Designing an antibody Fv against a Bacteroidota acyltransferase

Target acyltransferase: MGLFITGQNIEIGNNVVVNRKVYLDGRIGITIKNNISISPEVYIVSMEHDPNDPMFATRGGVVTIDDNVWIGARAMILPGVHIGEGAVVAASAVVTKDVEPYQIVAGVPARPIGNRSRRVDYRCTYFPWFDTDIQR

Starting Fv, with heavy (HC) and light (LC) chains each numbered sequentially: VH: EVQLVESGGGLVQPGGSLRLSCAASGFTDDDYSIHWVRQAPGKGLEWVAKIGNIEPLTYYADSVKGRFTISADTSKNTAYLQMNSLRAEDTAVYYCSRKDYYGGRYYSDYWGQGTLVTVSS VL: DIQMTQSPSSLSASVGDRVTITCRASQDIVLRLAWYQQKPGKAPKLLIYSATGLASGVPSRFSGSRSGTDFTLTISSLQPEDFATYYCQQKYDHYRGTFGQGTKVEIK

Backbone model:
Amino acid sequence: MGLFITGQNIEIGNNVVVNRKVYLDGRIGITIKNNISISPEVYIVSMEHDPNDPMFATRGGVVTIDDNVWIGARAMILPGVHIGEGAVVAASAVVTKDVEPYQIVAGVPARPIGNRSRRVDYRCTYFPWFDTDIQR
Amino acid sequence: EVQLVESGGGLVQPGGSLRLSCAASGFTDDDYSIHWVRQAPGKGLEWVAKIGNIEPLTYYADSVKGRFTISADTSKNTAYLQMNSLRAEDTAVYYCSRKDYYGGRYYSDYWGQGTLVTVSS
Amino acid sequence: DIQMTQSPSSLSASVGDRVTITCRASQDIVLRLAWYQQKPGKAPKLLIYSATGLASGVPSRFSGSRSGTDFTLTISSLQPEDFATYYCQQKYDHYRGTFGQGTKVEIK
């Protein structure tokens, strides 16, 4: 029931909680900055096949997650996405494009549904189940 | 075959207005952004404006904010750049560029051939 | 604004030479940098995405690298069709994508 990591280009900053069954595909790259909560069963992928290429050629892009981001359970972050500072990704969202700072996005494909307060004062509110260890 | 075609450039006096169009054809993705990038004669590239098609949030370079308006008509696959209060320094070739979030988010950048805008007395 | 300082402003090289062009960002932009080629009278063409990724249809003699805020475009063996101006662009800023000033590559 642990963290799954593939690829070598993964950078993780300070005060990052990565819950159980999170999948990180860093074959192109994943940069996770600071003060971030990643809920269980989140998939962050930096490489995929092109469904419009008749040869199913691979494509990719670095995923960047800025400071103070919260990613809900079972969300999927697709290649090349930049999640701006303070943004929230709702549970089960599929993020196909960049998320602006302090935006709340939800759905499949994810769309803005609101904005988060610029005060990031709730990072300690739910920490017990976000303290699940990253096991490598 | 995918294609972007700019139109609407021409000669205009300072203080005048022009509307540029960027017509897209052959694209299959419906989640993309349109950018305008300009290049003054003999100079480098300057980003001007951006619009997304699903959430049509707009962004402008400081040099054009308040004077230019980007818009899009997704039913016609066309983006527009309304340019008001034109100045001599707005003289440039104007390119539109399309970025598709799935198939082109970083390795498929599409560009038109550009349209020349000349602001001169 | 994130400033992109590109160097050199121009260079001359012979066919077969190794050519390097650099861009320095005024702040950390991670890997969110693109390289473009522009030939006279033509629109820019994407060469490198995400600092190191080769765009579709681009010959493998082109490569990109990063060291901190310094980014390098390399042409391992210059060809006659590589005569062009090259630009970097940062794509880190959600609102604005600023370009470097360009590097003109002339073939001797």
């Amino acid at each position: 029931m642990g963290l799954f990591i593939t690829g070598q280009n993964i950078e993780i900053g300070n005060n990052v909680v990565v819950n159980r069954k999170v999948y990180l595909d860093g074959r192109i790259g994943i940069t996770i900055k600071n003060n971030i909560s990643i809920s269980p069963e989140v998939y962050i992928v930096s490489m995929e096949h092109d469904p419009n290429d008749p040869m199913f050629a691979t494509r990719g892009g670095v995923v960047t997650i800025d400071d103070n981001v919260w990613i809900g359970a079972r969300a999927m972050i697709l290649p090349g996405v930049h999640i701006g500072e303070g943004a929230v990704v709702a549970a089960s969202a599929v993020v196909t494009k960049d998320v602006e700072p302090y935006q709340i996005v939800a759905g499949v494909p994810a769309r803005p549904i609101g904005n988060r307060s610029r005060r990031v004062d709730y990072r300690c509110t739910y920490f017990p189940w976000f303290d699940t260890d990253i096991q490598r | 075959e995918v294609q972007l075609v700019e139109s609407g450039g021409g000669l205009v006096q300072p203080g005048g207005s022009l509307r540029l169009s960027c017509a897209a054809s052959g694209f299959t993705d419906d989640d993309y952004s349109i950018h305008w990038v300009r290049q003054a004669p003999g100079k480098g590239l300057e980003w001007v404006a951006k619009i997304g098609n699903i959430e049509p949030l707009t962004y402008y370079a400081d040099s054009v904010k308040g004077r230019f308006t980007i818009s899009a008509d997704t039913s016609k696959n066309t983006a527009y750049l309304q340019m008001n209060s034109l100045r001599a320094e707005d003289t440039a070739v104007y390119y539109c560029s399309r970025k598709d979030y799935y198939g082109g988010r970083y390795y498929s950048d599409y560009w038109g051939q550009g349209t020349l805008v000349t602001v001169s007395s | 604004d994130i400033q992109m300082t590109q160097s050199p402003s121009s260079l001359s090289a012979s066919v077969g030479d190794r050519v390097t062009i650099t861009c320095r960002a005024s702040q950390d932009i991670v890997l969110r940098l693109a390289w473009y080629q522009q030939k006279p009278g033509k629109a820019p063409k994407l060469l490198i995405y995400s600092a190191t990724g080769l765009a579709s249809g681009v010959p493998s003699r082109f490569s990109g690298s990063r060291s901190g805020t310094d980014f390098t475009l390399t042409i391992s063996s210059l060809q006659p069709e590589d005569f062009a101006t090259y630009y970097c662009q940062q794509k880190y800023d959600h609102y604005r994508g600023t370009f470097g000033q360009g590097t003109k590559v002339e073939i001797k």

All structures and binding outcomes here are computed; none is measured.

What would you expect from asparagine in place of HC Tyr106 and tyrosine in place of LC Arg32?

Result: Predicted binding is roughly unchanged, so the starting design remains the reference, the best so far. In CDR-L1, Tyr32 keeps arginine's hydrogen bond to target Thr64 and packing on His82, but loses its bonds to the Val62 and Gly80 backbone. In CDR-H3, Asn106 gives up packing on target Gly60 and Pro79. These lost contacts appear dispensable.

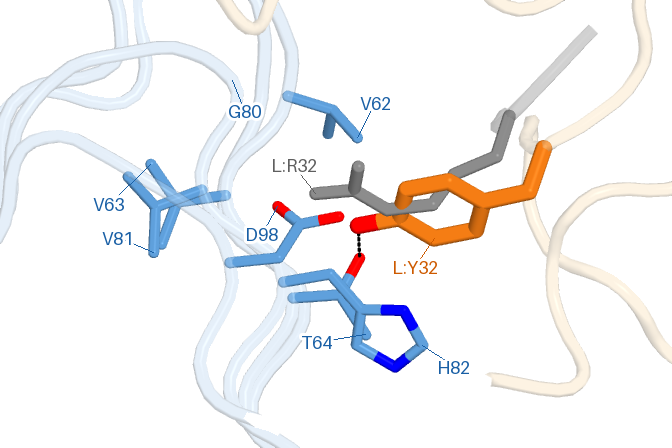
Tyrosine (orange) in place of LC Arg32 (gray), with target residues in blue, including Val62, Thr64, Gly80 and His82. Only one of the repeated predictions is pictured each time, with dashes for its possible hydrogen bonds; only those that persist from model to model count as bonds in the text.

What is the expected outcome of isoleucine in place of HC Leu57 and proline in place of LC Arg32?

Result: Probably diminished binding, with no reliable pose. Leu57, in CDR-H2, only grazes target Glu100 and Gln103, which makes proline the likelier cause: it cannot donate a hydrogen bond to target Thr64, and it constrains the loop.

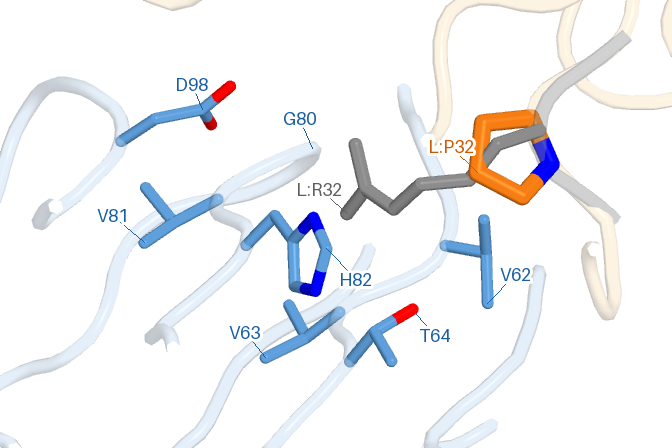
Proline in place of LC Arg32, overlaid on the earlier pose, near target Val62, Thr64 and His82.

Does asparagine in place of HC Arg105, with isoleucine in place of LC Val30, improve on the reference?

Result: No, it is a predicted step backward, and the pose is uncertain. Arg105, in CDR-H3, forms a salt bridge with target Glu48 and lies against Pro79 and Gly80; asparagine lacks its charge and reach. Val30, in CDR-L1, packs on target Thr31. Either mutation could be responsible.

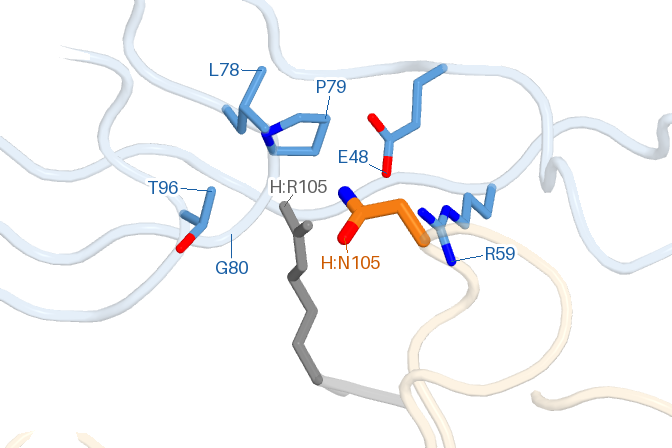
Asparagine in place of HC Arg105, overlaid on the earlier pose, near target Glu48, Arg59, Pro79 and Gly80.

Tryptophan in place of HC Glu55 and threonine in place of LC Arg32 would impair recognition. True?

Result: True, according to the prediction, which settles on no convincing pose. Glu55, in CDR-H2, rests on target Pro112, where tryptophan may be too bulky. Short, branched threonine may also fail to reach target Thr64 as arginine and tyrosine do.

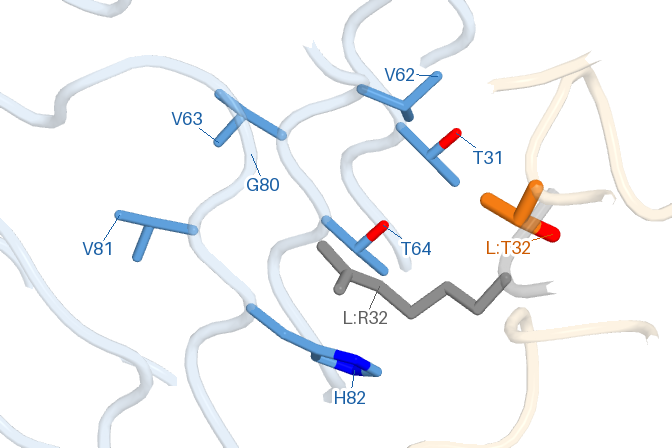
Threonine in place of LC Arg32, near target Thr31, Val62, Thr64 and His82.

Would tyrosine in place of HC Gly103 and methionine in place of LC His94 change binding?

Result: Yes, predicted binding is stronger, and this mutant becomes the reference. In CDR-L3, Met94 keeps histidine's packing on target His82 and Pro101, gives up contacts with Val99 and Glu100, and reaches Gly84. Its flexible, nonpolar chain may fit this patch better. In CDR-H3, Gly103 only brushes target Arg59, and Tyr103 finds no lasting partner. The pose also shifts, with HC Asp29 and Asp30 replacing Asp31 in salt bridges to target Lys97, so the credit cannot be assigned.

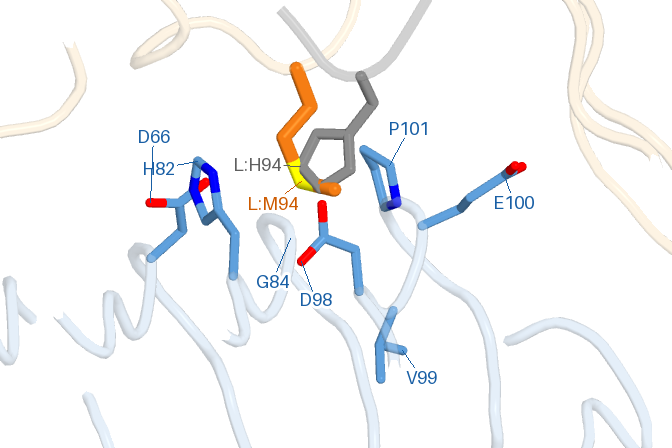
Methionine in place of LC His94, near target His82, Gly84, Glu100 and Pro101.

What would you expect from phenylalanine in place of HC Tyr59 and glycine in place of HC Tyr101?

Result: Expect about the same binding; the reference stays. CDR-H2 loses a glancing contact with target Pro101, and CDR-H3 loses a ring packed on target Lys97. New contacts may compensate, including a salt bridge from LC Asp28 to target Lys33.

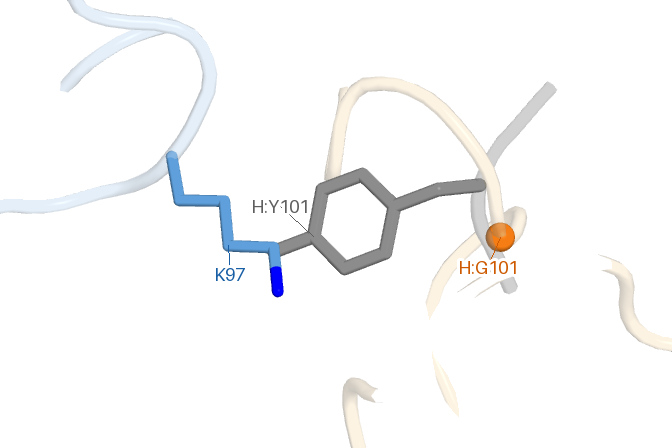
Glycine in place of HC Tyr101, beside target Lys97.

What is the expected outcome of valine in place of HC Ile54 and phenylalanine in place of LC Tyr92?

Result: Probably unchanged binding, so neither is kept. In CDR-H2, valine packs on target Pro112 as isoleucine does. In CDR-L3, phenylalanine loses the hydrogen bond to target Lys33 but still lies against it, suggesting that the ring matters more than the hydroxyl.

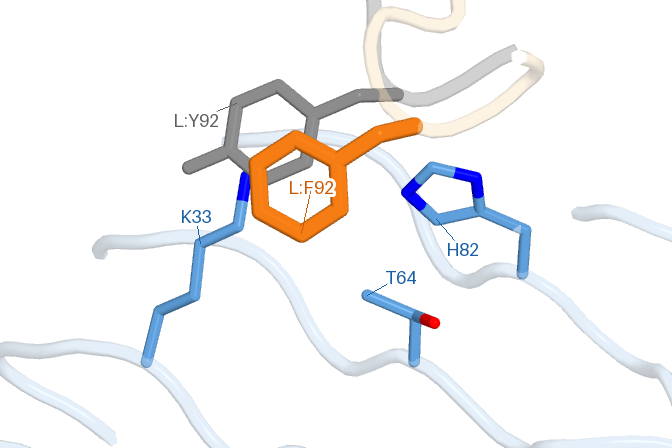
Phenylalanine in place of LC Tyr92, near target Lys33, Thr64 and His82.

Does glutamate in place of HC Asp30, with arginine in place of HC Asp31, improve on the reference?

Result: No, predicted binding falls, and no dependable pose emerges. In CDR-H1, Asp30 forms salt bridges with target Lys97 and Arg111, while Asp31 packs on Lys97. Arginine probably meets repulsion from this positive patch, although the longer glutamate could also fit poorly.

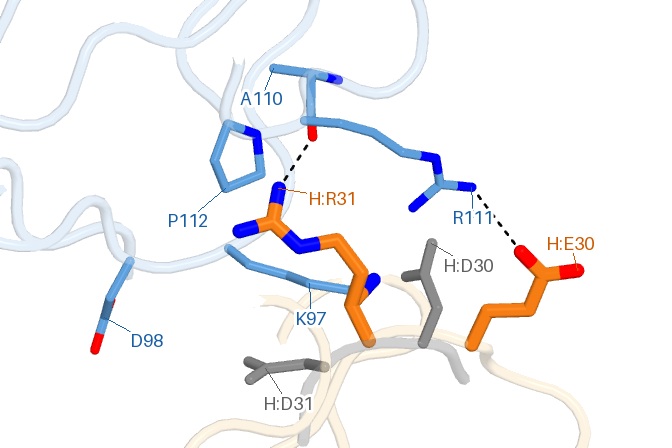
Glutamate in place of HC Asp30 and arginine in place of HC Asp31, near target Lys97 and Arg111.

Asparagine in place of LC Arg32 and glycine in place of LC Ser50 would impair recognition. True?

Result: Not true; predicted recognition improves, giving a new reference. Asn32 gives up arginine's backbone bonds and His82 packing on the target, but its compact amide hydrogen-bonds to Thr31 as well as Thr64. In CDR-L2, Gly50 skims target Val62, where serine skims Gly61. The smaller residues may let CDR-H3 settle closer: HC Lys99 now bonds to the target's Gly80 backbone, and HC Tyr107 packs on Gly60 and Pro79.

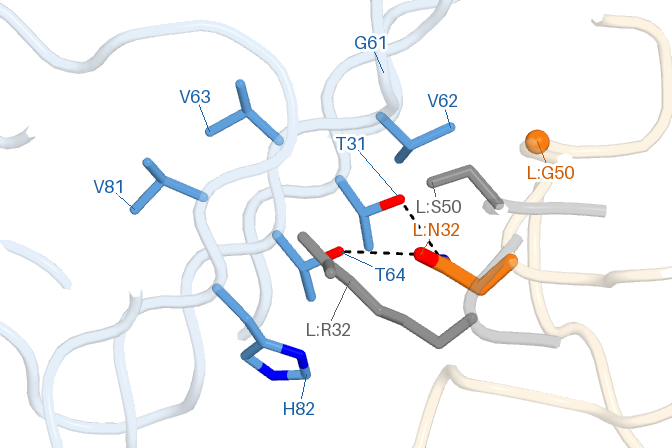
Asparagine in place of LC Arg32 and glycine in place of LC Ser50, near target Thr31, Gly61, Val62 and Thr64.

Would lysine in place of HC Asn53 and tryptophan in place of LC Gly50 change binding?

Result: Yes, predicted binding is much weaker. Lys53, in CDR-H2, hardly meets target Glu100, just like asparagine. Trp50 adds packing on target Gly61, Val62 and Gly80, but the HC Lys99 bond to Gly80 and the HC Tyr107 contact with Gly60 disappear. The large ring plausibly crowds out CDR-H3, so extra contact need not help.

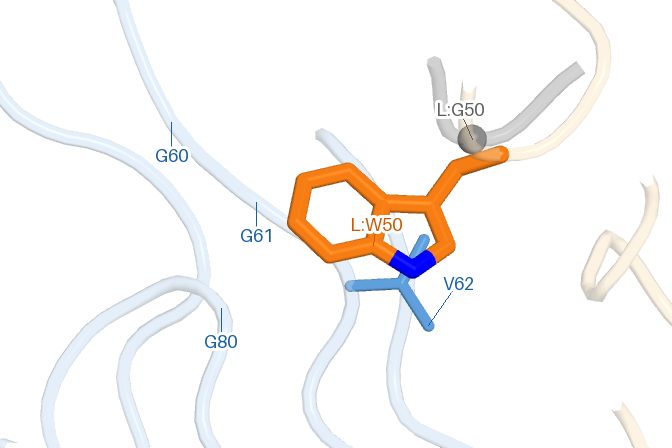
Tryptophan in place of LC Gly50, near target Gly60, Gly61, Val62 and Gly80.

What would you expect from arginine in place of HC Tyr106 and lysine in place of HC Tyr107?

Result: Expect little change in binding; the reference stands. Tyr106 packs on target Arg59, and Tyr107 covers Gly60, Gly61, Pro79 and Gly80. Their replacements only brush Gly60 and Arg59. The contacts do not explain why this costs so little.

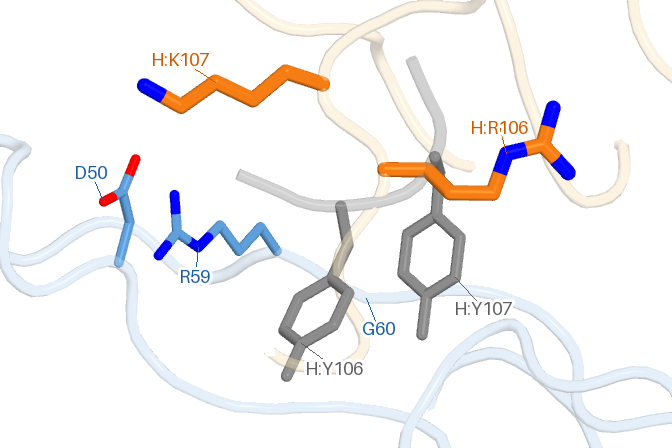
Arginine in place of HC Tyr106 and lysine in place of HC Tyr107, with the old binder overlaid on the new pose, near target Asp50, Arg59 and Gly60.

What is the expected outcome of leucine in place of HC Ile54 and arginine in place of HC Tyr106?

Result: Probably similar binding, so the reference holds. Leucine preserves the packing on target Pro112. Arg106 trades packing on target Arg59 for a salt bridge with Asp50, perhaps an even exchange, since solvent-exposed charge pairs often add little.

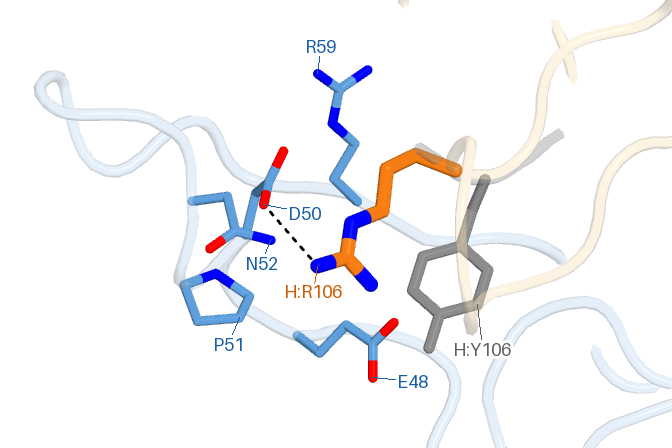
Arginine in place of HC Tyr106, near target Glu48, Asp50 and Arg59.

Does leucine in place of HC Lys99, with histidine in place of LC Tyr95, improve on the reference?

Result: No, it is a large predicted step backward, with no trustworthy pose. Lys99 pairs with target Asp98 and bonds to the Gly80 backbone, neither of which leucine's side chain can do. Tyr95, in CDR-L3, bonds to target Glu100 and packs on Pro101, where histidine may fall short. Either loss, or both, could explain the drop.

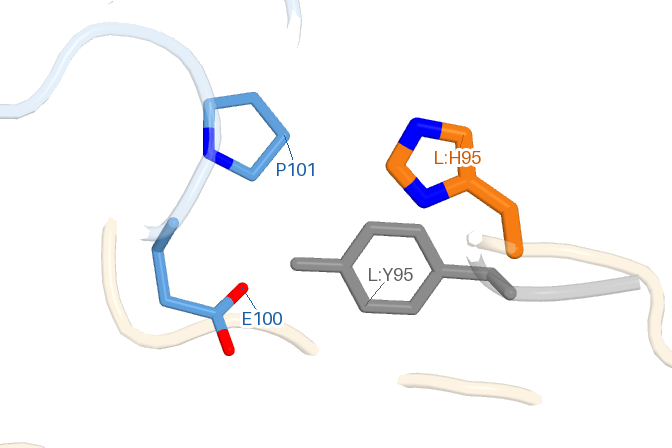
Histidine in place of LC Tyr95, near target Glu100 and Pro101.

Tyrosine in place of HC Asp29 and phenylalanine in place of HC Glu55 would impair recognition. True?

Result: True, predicted recognition suffers. Phe55 exchanges a hydrogen bond to target Asn115 for packing on Pro112, Gly114 and Asn115. Tyr29 loses aspartate's contact with target Lys97, and HC Asp31 replaces Asp30 in the salt bridge to that lysine. Each mutation removes an acid near a positive patch, which may outweigh the added packing.

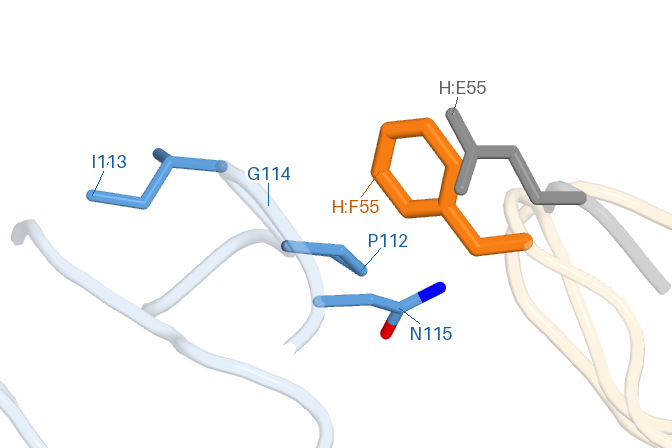
Phenylalanine in place of HC Glu55, near target Pro112, Gly114 and Asn115.

Would tyrosine in place of HC Ile54 and histidine in place of LC Val30 change binding?

Result: Yes, predicted binding strengthens, and this mutant becomes the reference. Tyr54 keeps the packing on target Pro112 and adds a hydrogen bond to Arg111, which valine and leucine cannot offer. His30 keeps valine's contacts with target Glu11 and Thr31, reaches Ile10 and hydrogen-bonds to Thr31. Each adds a polar bond without sacrificing packing, so both may contribute.

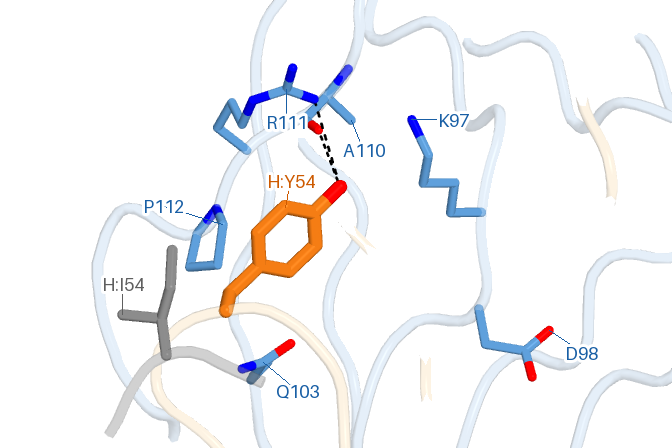
Tyrosine in place of HC Ile54, near target Arg111 and Pro112.

This last mutant is the best overall, with a confident modelled interface and far better predicted binding than the start. It carries HC Tyr54 and Tyr103, and LC His30, Asn32, Gly50 and Met94.

Final Fv: VH: EVQLVESGGGLVQPGGSLRLSCAASGFTDDDYSIHWVRQAPGKGLEWVAKIGNYEPLTYYADSVKGRFTISADTSKNTAYLQMNSLRAEDTAVYYCSRKDYYYGRYYSDYWGQGTLVTVSS VL: DIQMTQSPSSLSASVGDRVTITCRASQDIHLNLAWYQQKPGKAPKLLIYGATGLASGVPSRFSGSRSGTDFTLTISSLQPEDFATYYCQQKYDMYRGTFGQGTKVEIK

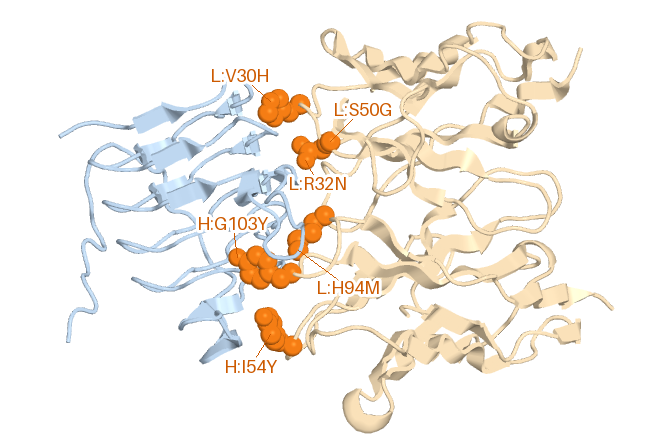
The final complex, with the target pale blue, the binder pale orange and side chains that differ from the start as orange spheres.

The predictions favor a binder that matches several patches, although paired mutations leave each residue's share uncertain. Target Lys97 and Arg111 suit acids at HC 29 and 30, with a tyrosine at HC 54 that also covers Pro112. Target Asp98 and Gly80 suit lysine at HC 99. Target Thr31 and Thr64 suit hydrogen-bonding side chains, histidine at LC 30 and asparagine at LC 32. Target His82, Gly84 and Pro101 suit methionine at LC 94, with tyrosine retained at LC 95, and target Lys33 accepts either tyrosine or phenylalanine at LC 92. HC 101, 106 and 107 appear more forgiving.

The predictions argue against bulk at LC 50, proline or threonine at LC 32, large aromatics at HC 55 and positive charge facing target Lys97. They also suggest caution in removing the charge of HC Lys99 or Arg105.